A lone tryptophan on a short N-terminal helix was the most distinctive residue of the site, which otherwise consisted largely of loops rich in arginine and aspartate. The target was a Streptomyces protein containing a polynucleotide kinase (PNKP) phosphatase domain, and the binder was a helical miniprotein of 84 residues. All structures and outcomes here were predicted by computer, and none was measured at the bench.

Target sequence: MTAEWLNDEPPVAPYVADPALPAAVMCDIDGTLALTGDRHVYDFTRCGVDLLNEPVRYALDAFRRAEGDTIVLLSGRSEDHRAETEEWLARHEVPYDELWMRASGDQRRDDVVKAELFDAHVRHRYAVRMSLDDRDRVVAVWRRMGLPTWQVNYGDF

Starting binder: MKEEITLEELKKMLKELVKELVTKDLKEYAEAFKEFYEKNKDRLSEENKELVLEVFEYQMKDGYGGLEELVEEHVKEFKELVEQ

This is the structural model for those sequences.
């Protein structure tokens, strides 16, 4: 399924990084840092069995160690799964400084939610160098606002 | 009886539908696709019914991926609707 002819994007305000702010890198979790493996035994609360995408962790560590970047994770996962997500991140030694998640009960599209999380927590606090994300719509939103974005693992849903 | 919707007409109709749904909650998005399908199904070839399903599945999984469990439930329901 090619999705290019169906791309529909929410309106977004342009972003120009303010160099007086601390540098940061944004990163997604699902499909970017965390990969679904064989989930023969699925539990609706079982995000703790995901596989680590080691190259992405390596890249985050490199930005943090070499440039001093703040690592901000933005996730479409519900806040209801925060504890499991934080435990998974700690177990896999993922370097991060902040984790912002979808509010409980919020059923809007991932790109709408992430754009709001960006506006609420990131846009005015950091000079964001770039973002890592996997989903076509979210990548399109970041790029359209002017944020360089590396698309990790083209989505085959 | 009824004129069959061509592939090009269907693509245009789906593009417009998806644009109207950009800011909707997952449940509203899924209901709009069900209504679209029910309204038009008698004018859709089997190939075009499969296209509607493929578009719905892609839009749900790409757009609402953070809500994986709800997406799976709604995709399952829509597959059953198309297959009946």
């Amino acid at each position: 399924m090619t999705a290019e002819w169906l791309n529909d994007e929410p309106p977004v305000a342009p972003y120009v990084a303010d160099p007086a702010l601390p540098a940061a890198v944004m990163c997604d979790i699902d499909g970017t840092l965390a990969l679904t493996g064989d989930r023969h035994v699925y539990d609706f609360t079982r995000c703790g069995v995901d596989l680590l995408n080691e190259p992405v962790r390596y890249a985050l560590d490199a930005f943090r160690r070499a440039e001093g970047d703040t690592i901000v994770l933005l996730s479409g996962r519900s806040e209801d799964h925060r504890a499991e997500t934080e435990e998974w991140l700690a177990r896999h030694e993922v370097p991060y400084d902040e984790l912002w998640m979808r509010a409980s009960g919020d059923q809007r599209r991932d790109d709408v939610v992430k754009a709001e999380l960006f506006d609420a927590h990131v846009r005015h606090r950091y000079a964001v160098r770039m973002s890592l994300d996997d989903r076509d719509r979210v990548v399109a939103v970041w790029r359209r606002m002017g944020l360089p974005t590396w698309q990790v693992n083209y989505g085959d849903f | 009886m009824k004129e069959e919707i061509t592939l090009e007409e269907l693509k245009k109709m789906l593009k417009e539908l998806v644009k109207e749904l950009v800011t909707k909650d997952l449940k509203e998005y899924a209901e709009a696709f069900k209504e679209f399908y029910e309204k038009n199904k008698d004018r859709l070839s089997e190939e075009n019914k499969e296209l509607v399903l493929e578009v719905f599945e892609y839009q749900m999984k790409d757009g609402y991926g953070g809500l994986e469990e709800l997406v799976e439930e709604h995709v399952k329901e829509f597959k059953e609707l198309v297959e009946q």

In the starting model, binder helices 1 and 3 lay against the target's N-terminal segment, while the binder's loops met the target stretch from Q107 to D110. Each round mutated the incumbent, the best binder so far, and was judged against it.

Round 1 made L14→F in helix 1, where the leucine only grazed target L6. The mutation was predicted to be deleterious and was dropped. The variant could not be placed reliably on the target, so it is only a guess that the ring was too bulky.

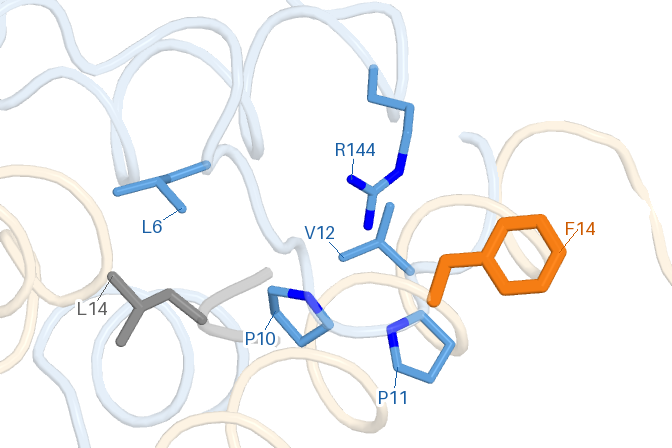
L14→F laid onto the earlier pose near target L6, P10 and P11, with the old side chain gray, the new one orange and target residues blue. Throughout, dashed lines are the polar contacts of just the one model drawn; only those that persist from model to model count as bonds in the text.

Round 2 combined D25→Y and E69→Y. The loop residue D25 rested against target Q107, and E69, in helix 4, skimmed target D43 and F44. The pair was predicted to be strongly deleterious, and the incumbent stood. No trustworthy complex emerged, and either exchange of an acid for a large ring could have been responsible.

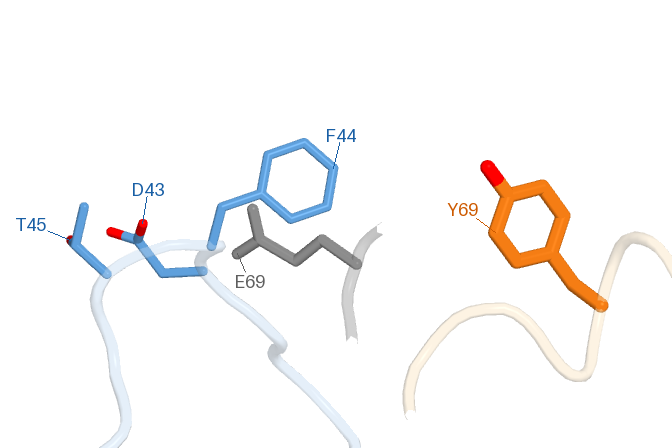
E69→Y laid onto the earlier pose, beside target D43, F44 and T45.

In round 3, E54→A shortened a helix 3 glutamate that had only marginal contact with target M1. The prediction was strongly deleterious, with no dependable placement of the binder, and the glutamate stayed. So faint a contact did not explain so large a loss.

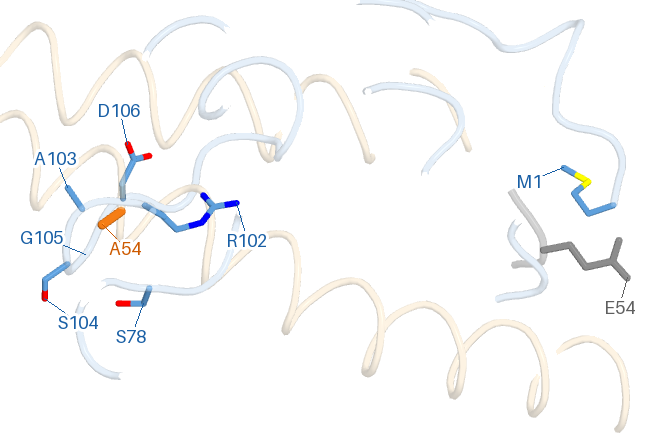
E54→A laid onto the earlier pose, with target M1, R102 and D106.

Round 4 tested D62→T near the end of helix 3. The aspartate formed a salt bridge with target R137 and hydrogen-bonded to the backbone of target D136, although it also sat near that residue's negative charge. Threonine was predicted to be highly deleterious and was discarded. The binding mode became uncertain, perhaps because a short, neutral side chain could pair with none of the nearby charges.

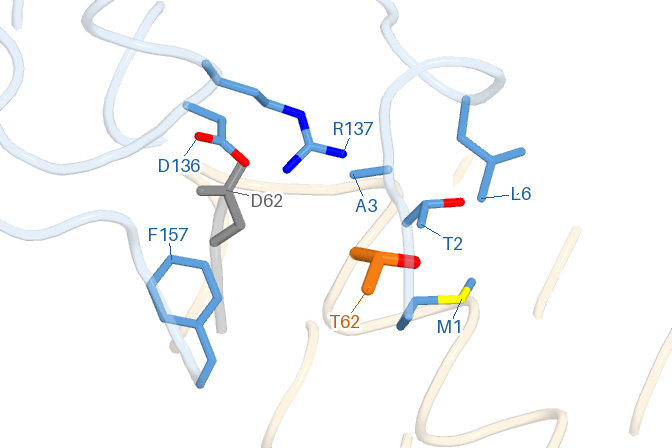
D62→T laid onto the earlier pose, near target D136, R137 and F157.

Round 5 paired D25→E with G63→R. Binder D25 leaned on target Q107, and binder G63 shared a backbone-to-backbone hydrogen bond with target D110. Together the mutations were predicted to be strongly deleterious, and neither was kept. There was no reliable structure to inspect. Arginine may have lacked room where glycine had been, but the longer acid could also have contributed.

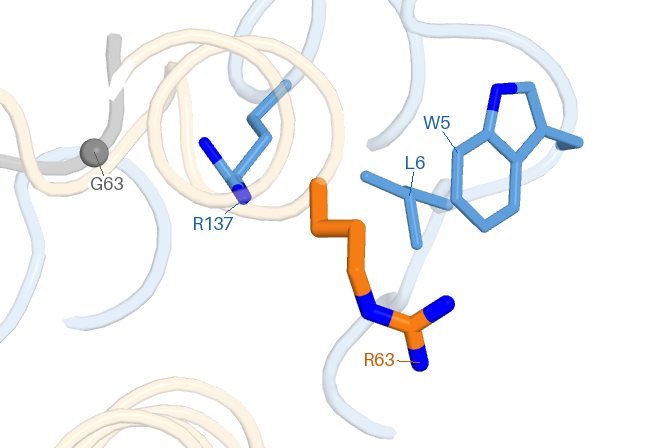
G63→R laid onto the earlier pose, with target W5, L6 and R137.

Round 6 introduced G65→K in the loop after helix 3, where the glycine backbone hydrogen-bonded to target D110. This was predicted to be strongly beneficial, and the variant became the incumbent. The lysine lay against target Y42 and F157 and hydrogen-bonded to the F157 backbone. Its long hydrocarbon stem suited aromatic neighbors, which plausibly outweighed the nearby positive charge of target R135.

The binder also shifted. Its K15 and K19 came to rest on target N7, while its Y58, Q59 and K61 lost hydrogen bonds to target D136, R137 and R135, respectively. The gain may therefore have reflected the new seating as well as the lysine's own contacts.

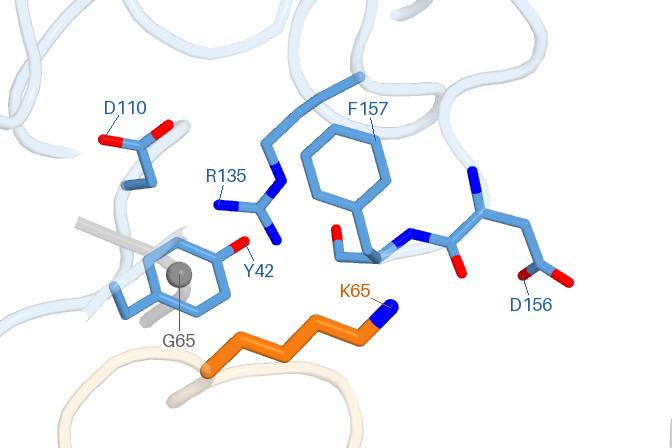
G65→K among target Y42, D110, R135, D156 and F157.

Round 7 brought V18→R and L67→F. In the incumbent, V18 of helix 1 touched target L6 and D8, and the loop residue L67 touched target Q107. The combination was predicted to be beneficial, and both mutations were carried forward. Binder R18 made a salt bridge with target D8 and a hydrogen bond to the backbone of target W5, while binder F67 covered target R102 as well as Q107.

Elsewhere, binder K15 gained hydrogen bonds to the target backbone at W5 and N7, and binder L51 reached target M1. Binder K15 and K19 no longer packed against target N7, and binder Q59 lost a hydrogen bond to target D8. An arginine facing an acid and a ring facing an arginine both made chemical sense, but their contributions could not be separated.

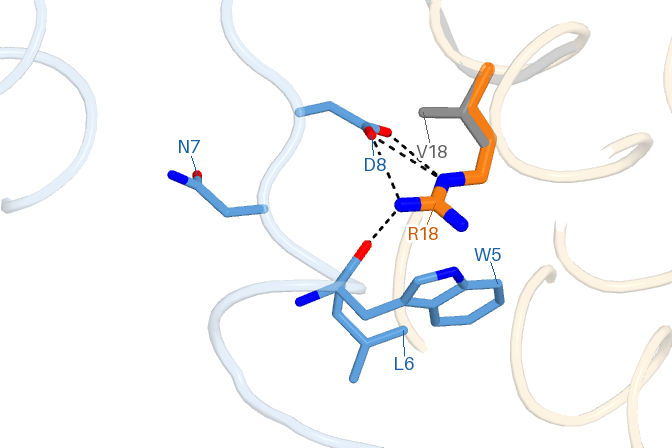
V18→R beside target W5, L6, N7 and D8.

Round 8 reversed a charge with D62→K, replacing the aspartate that still formed a salt bridge with target R137. The reversal was predicted to be beneficial and joined the incumbent. The lysine paired with target D156, lay along target R137 and hydrogen-bonded through its backbone to target R135. Binder K65 also regained its packing against target F157. This patch offered charges of both signs, so aspartate and lysine could each find a partner, as threonine presumably could not. The lysine's longer reach may have tipped the balance.

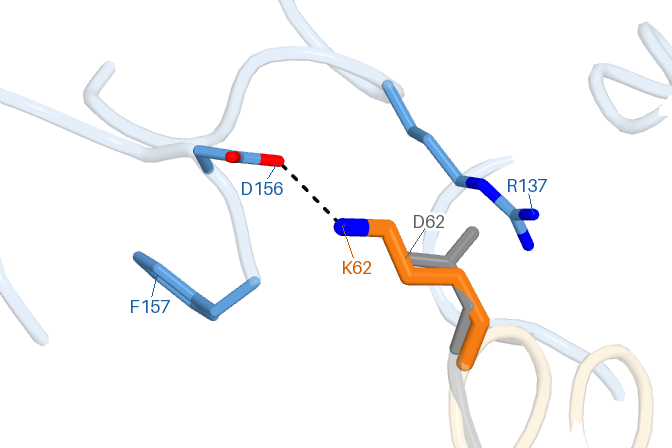
D62→K with target R137, D156 and F157.

In round 9, D25→S altered the loop aspartate that rested on target Q107. Predicted to be strongly deleterious, it was set aside, and it yielded no credible binding mode. Tyrosine and glutamate had been tried here only alongside other mutations, so this result showed that the position mattered by itself. Aspartate may have shaped the loop leading into helix 2, as it often does at the start of a helix.

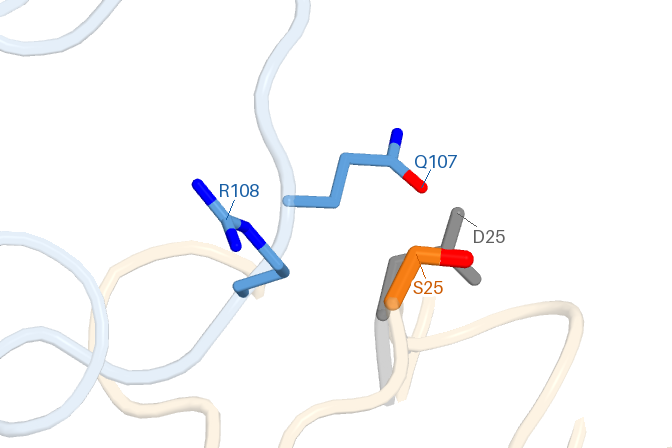
D25→S next to target Q107 and R108.

Round 10 made G63→Q at the tip of helix 3, where the glycine brushed target R109, D110 and R137. The effect was predicted to be severely deleterious, and glycine was retained. The binder could not be positioned with confidence. A likely reading was that this turn passed too close to the target to take a side chain comfortably.

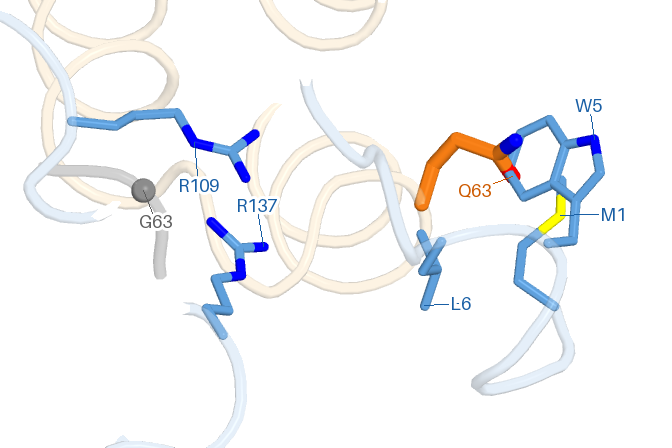
G63→Q laid onto the earlier pose, near target W5, L6, R109 and R137.

Round 11 joined L26→M to E68→Q. Binder L26, in helix 2, hydrogen-bonded to target Q107 backbone to backbone, and binder E68, in helix 4, lightly touched target H40 and Y42. The pair was predicted to be deleterious, leaving the incumbent in place. Methionine preserved the backbone bond and added packing against Q107, while the glutamine had no lasting contact with the target. The cost could have come from either mutation, and the extra packing did not offset it.

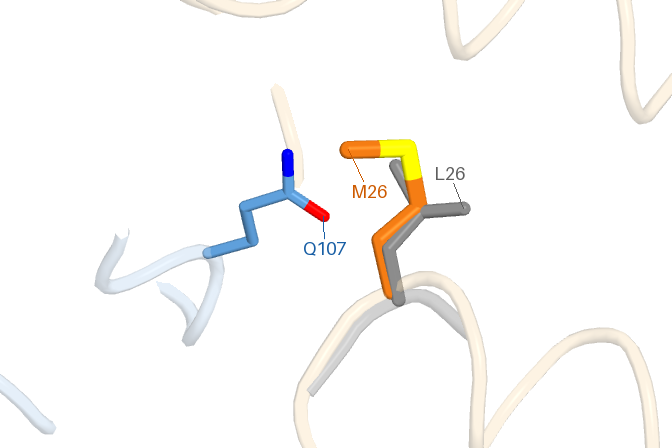
L26→M beside target Q107.

Round 12 tried Y29→I in helix 2, at a tyrosine that scarcely reached target D8. It was predicted to be strongly deleterious and was not adopted. The isoleucine made no persistent target contact, and binder K15 lost its salt bridge to target D8 and its hydrogen bonds to the W5 and N7 backbone. New contacts from binder R18 to target L6 and from binder L26 to target Q107 did not compensate. The tyrosine may have acted indirectly, by bracing helix 1.

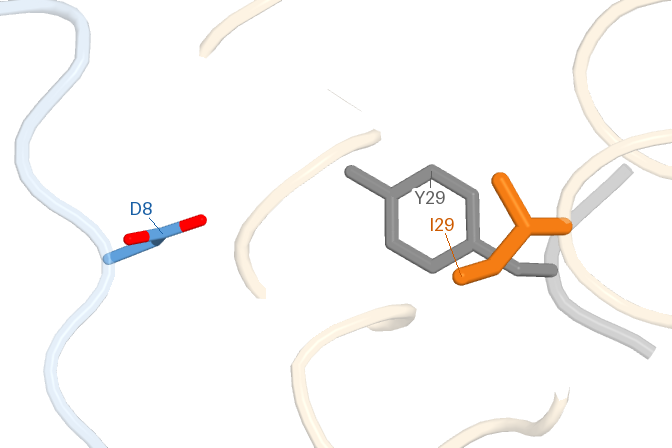
Y29→I near target D8.

Round 13 added a hydroxyl with F67→Y, on the ring that lay against target R102 and Q107. The prediction was deleterious, so phenylalanine remained. Tyrosine kept the Q107 contact and hydrogen-bonded to the backbone of target D106, but it left R102, and binder K62 lost its packing against target R137. Satisfying the hydroxyl probably drew the ring away from a better position.

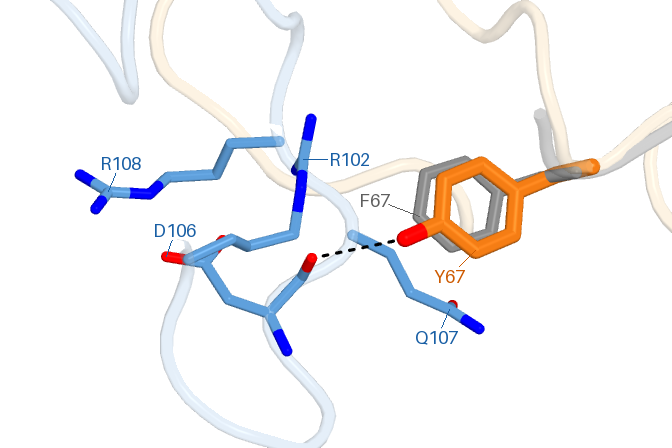
F67→Y with target R102, D106, Q107 and R108.

In round 14, G63→S placed a small side chain on the glycine that skirted target R109, D110 and R137. This was predicted to be strongly deleterious and was rejected. The serine pressed against target R109, and the backbone of binder K62 gained a hydrogen bond to target R137, but binder K15 lost its hold on target W5, N7 and D8. Together with the glutamine and arginine variants, this suggested that even a little bulk here could disturb the binder's seating.

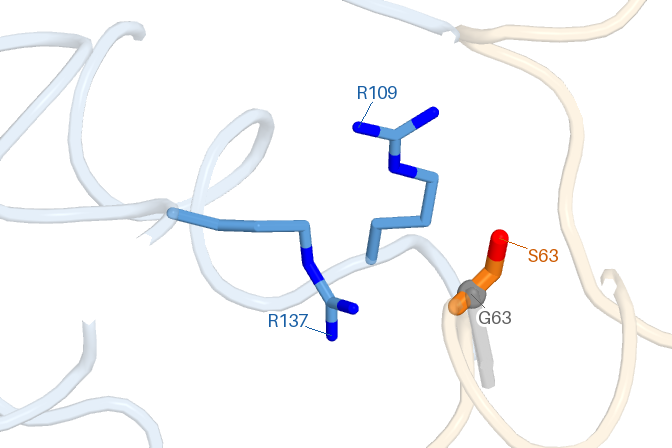
G63→S beside target R109 and R137.

Round 15 combined K11→L and L70→E. Binder K11, in helix 1, lay across target M1 and W5, while binder L70, in helix 4, just reached target Q107. The two were predicted to be highly deleterious, and the incumbent was unchanged. The new leucine kept W5 but lost M1, the glutamate hydrogen-bonded to Q107, and binder V55 picked up target L6. However, binder L14 came off target W5, and binder K15 lost its bonds to the target backbone. A loosened helix 1 was a plausible cause, though neither mutation could be singled out.

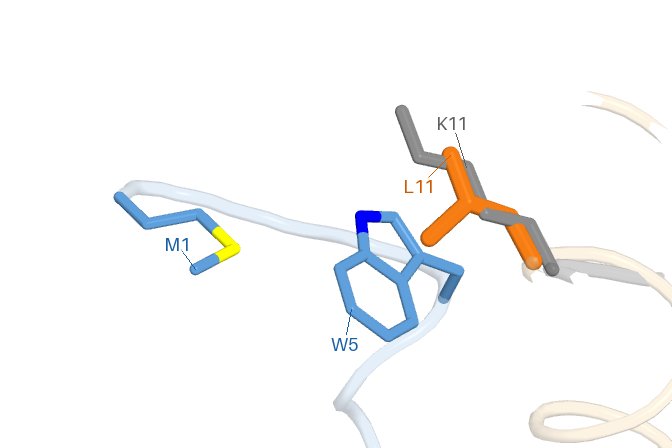
K11→L with target M1 and W5.

Round 16 made K65→R and F67→E in the same loop. The lysine lay against target Y42, R135 and F157, and the phenylalanine against target R102 and Q107. The predicted effect was strongly deleterious, with no well-defined complex, and both mutations were dropped. Glutamate might have complemented the charge of R102, but it lacked the ring's flat surface, and arginine's broader head may have fitted poorly beside R135. Either explanation remained possible.

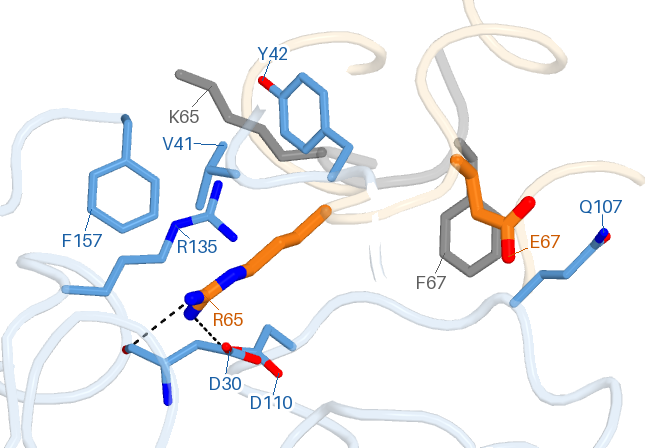
K65→R and F67→E laid onto the earlier pose, with target Y42, Q107, R135 and F157.

Round 17 introduced V22→P late in helix 1, where the valine nestled among target D8, P10 and R109. Proline was predicted to be strongly deleterious, and valine was kept. No convincing placement was found. Lacking a backbone amide hydrogen, proline probably distorted the helix where it spanned two parts of the site.

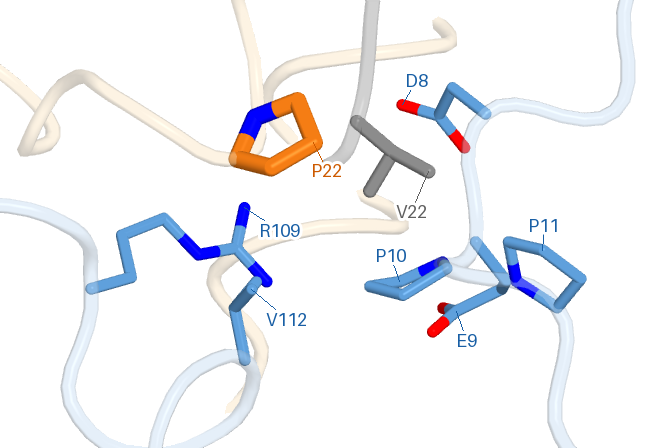
V22→P laid onto the earlier pose, near target D8, P10, R109 and V112.

The best design overall was the incumbent from round 8, carrying V18→R, D62→K, G65→K and L67→F. Together these were predicted to be strongly beneficial relative to the start, and the interface was modelled with confidence.

Final binder: MKEEITLEELKKMLKELRKELVTKDLKEYAEAFKEFYEKNKDRLSEENKELVLEVFEYQMKKGYKGFEELVEEHVKEFKELVEQ

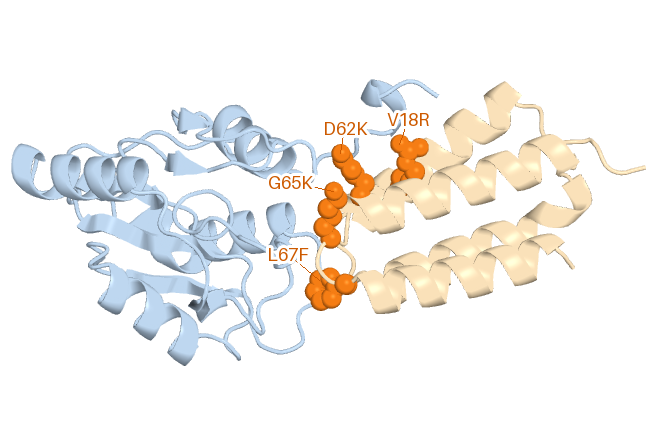
The whole final complex, with the target pale blue, the binder pale orange and the side chains that differ from the start as orange spheres.

The predictions favored a binder that engaged three parts of this target. Along the target's N-terminal segment, they favored long, positive side chains on helix 1. Binder K11 covered target M1 and W5, while binder K15 and R18 paired with target D8 and bonded to the neighboring backbone. Binder L14, V22, L51, V55 and Y58 supplied the surrounding nonpolar packing. At the target's Q107 loop, the preferred binder had aspartate at 25, a backbone hydrogen bond from L26, and aromatic rings at 64 and 67, with phenylalanine favored over tyrosine at 67. At the patch around target Y42, D156 and F157, the predictions favored binder lysines at 62 and 65, the first to reach the acid and the second to lie along the rings.

The predictions argued against adding a side chain at binder G63, putting proline at 22 or a short neutral residue at 62, and replacing D25. They also warned against treating lightly contacting binder residues such as L14, Y29 and E54 as free to change, and against accepting a new local contact at the price of binder K15's hold on the target.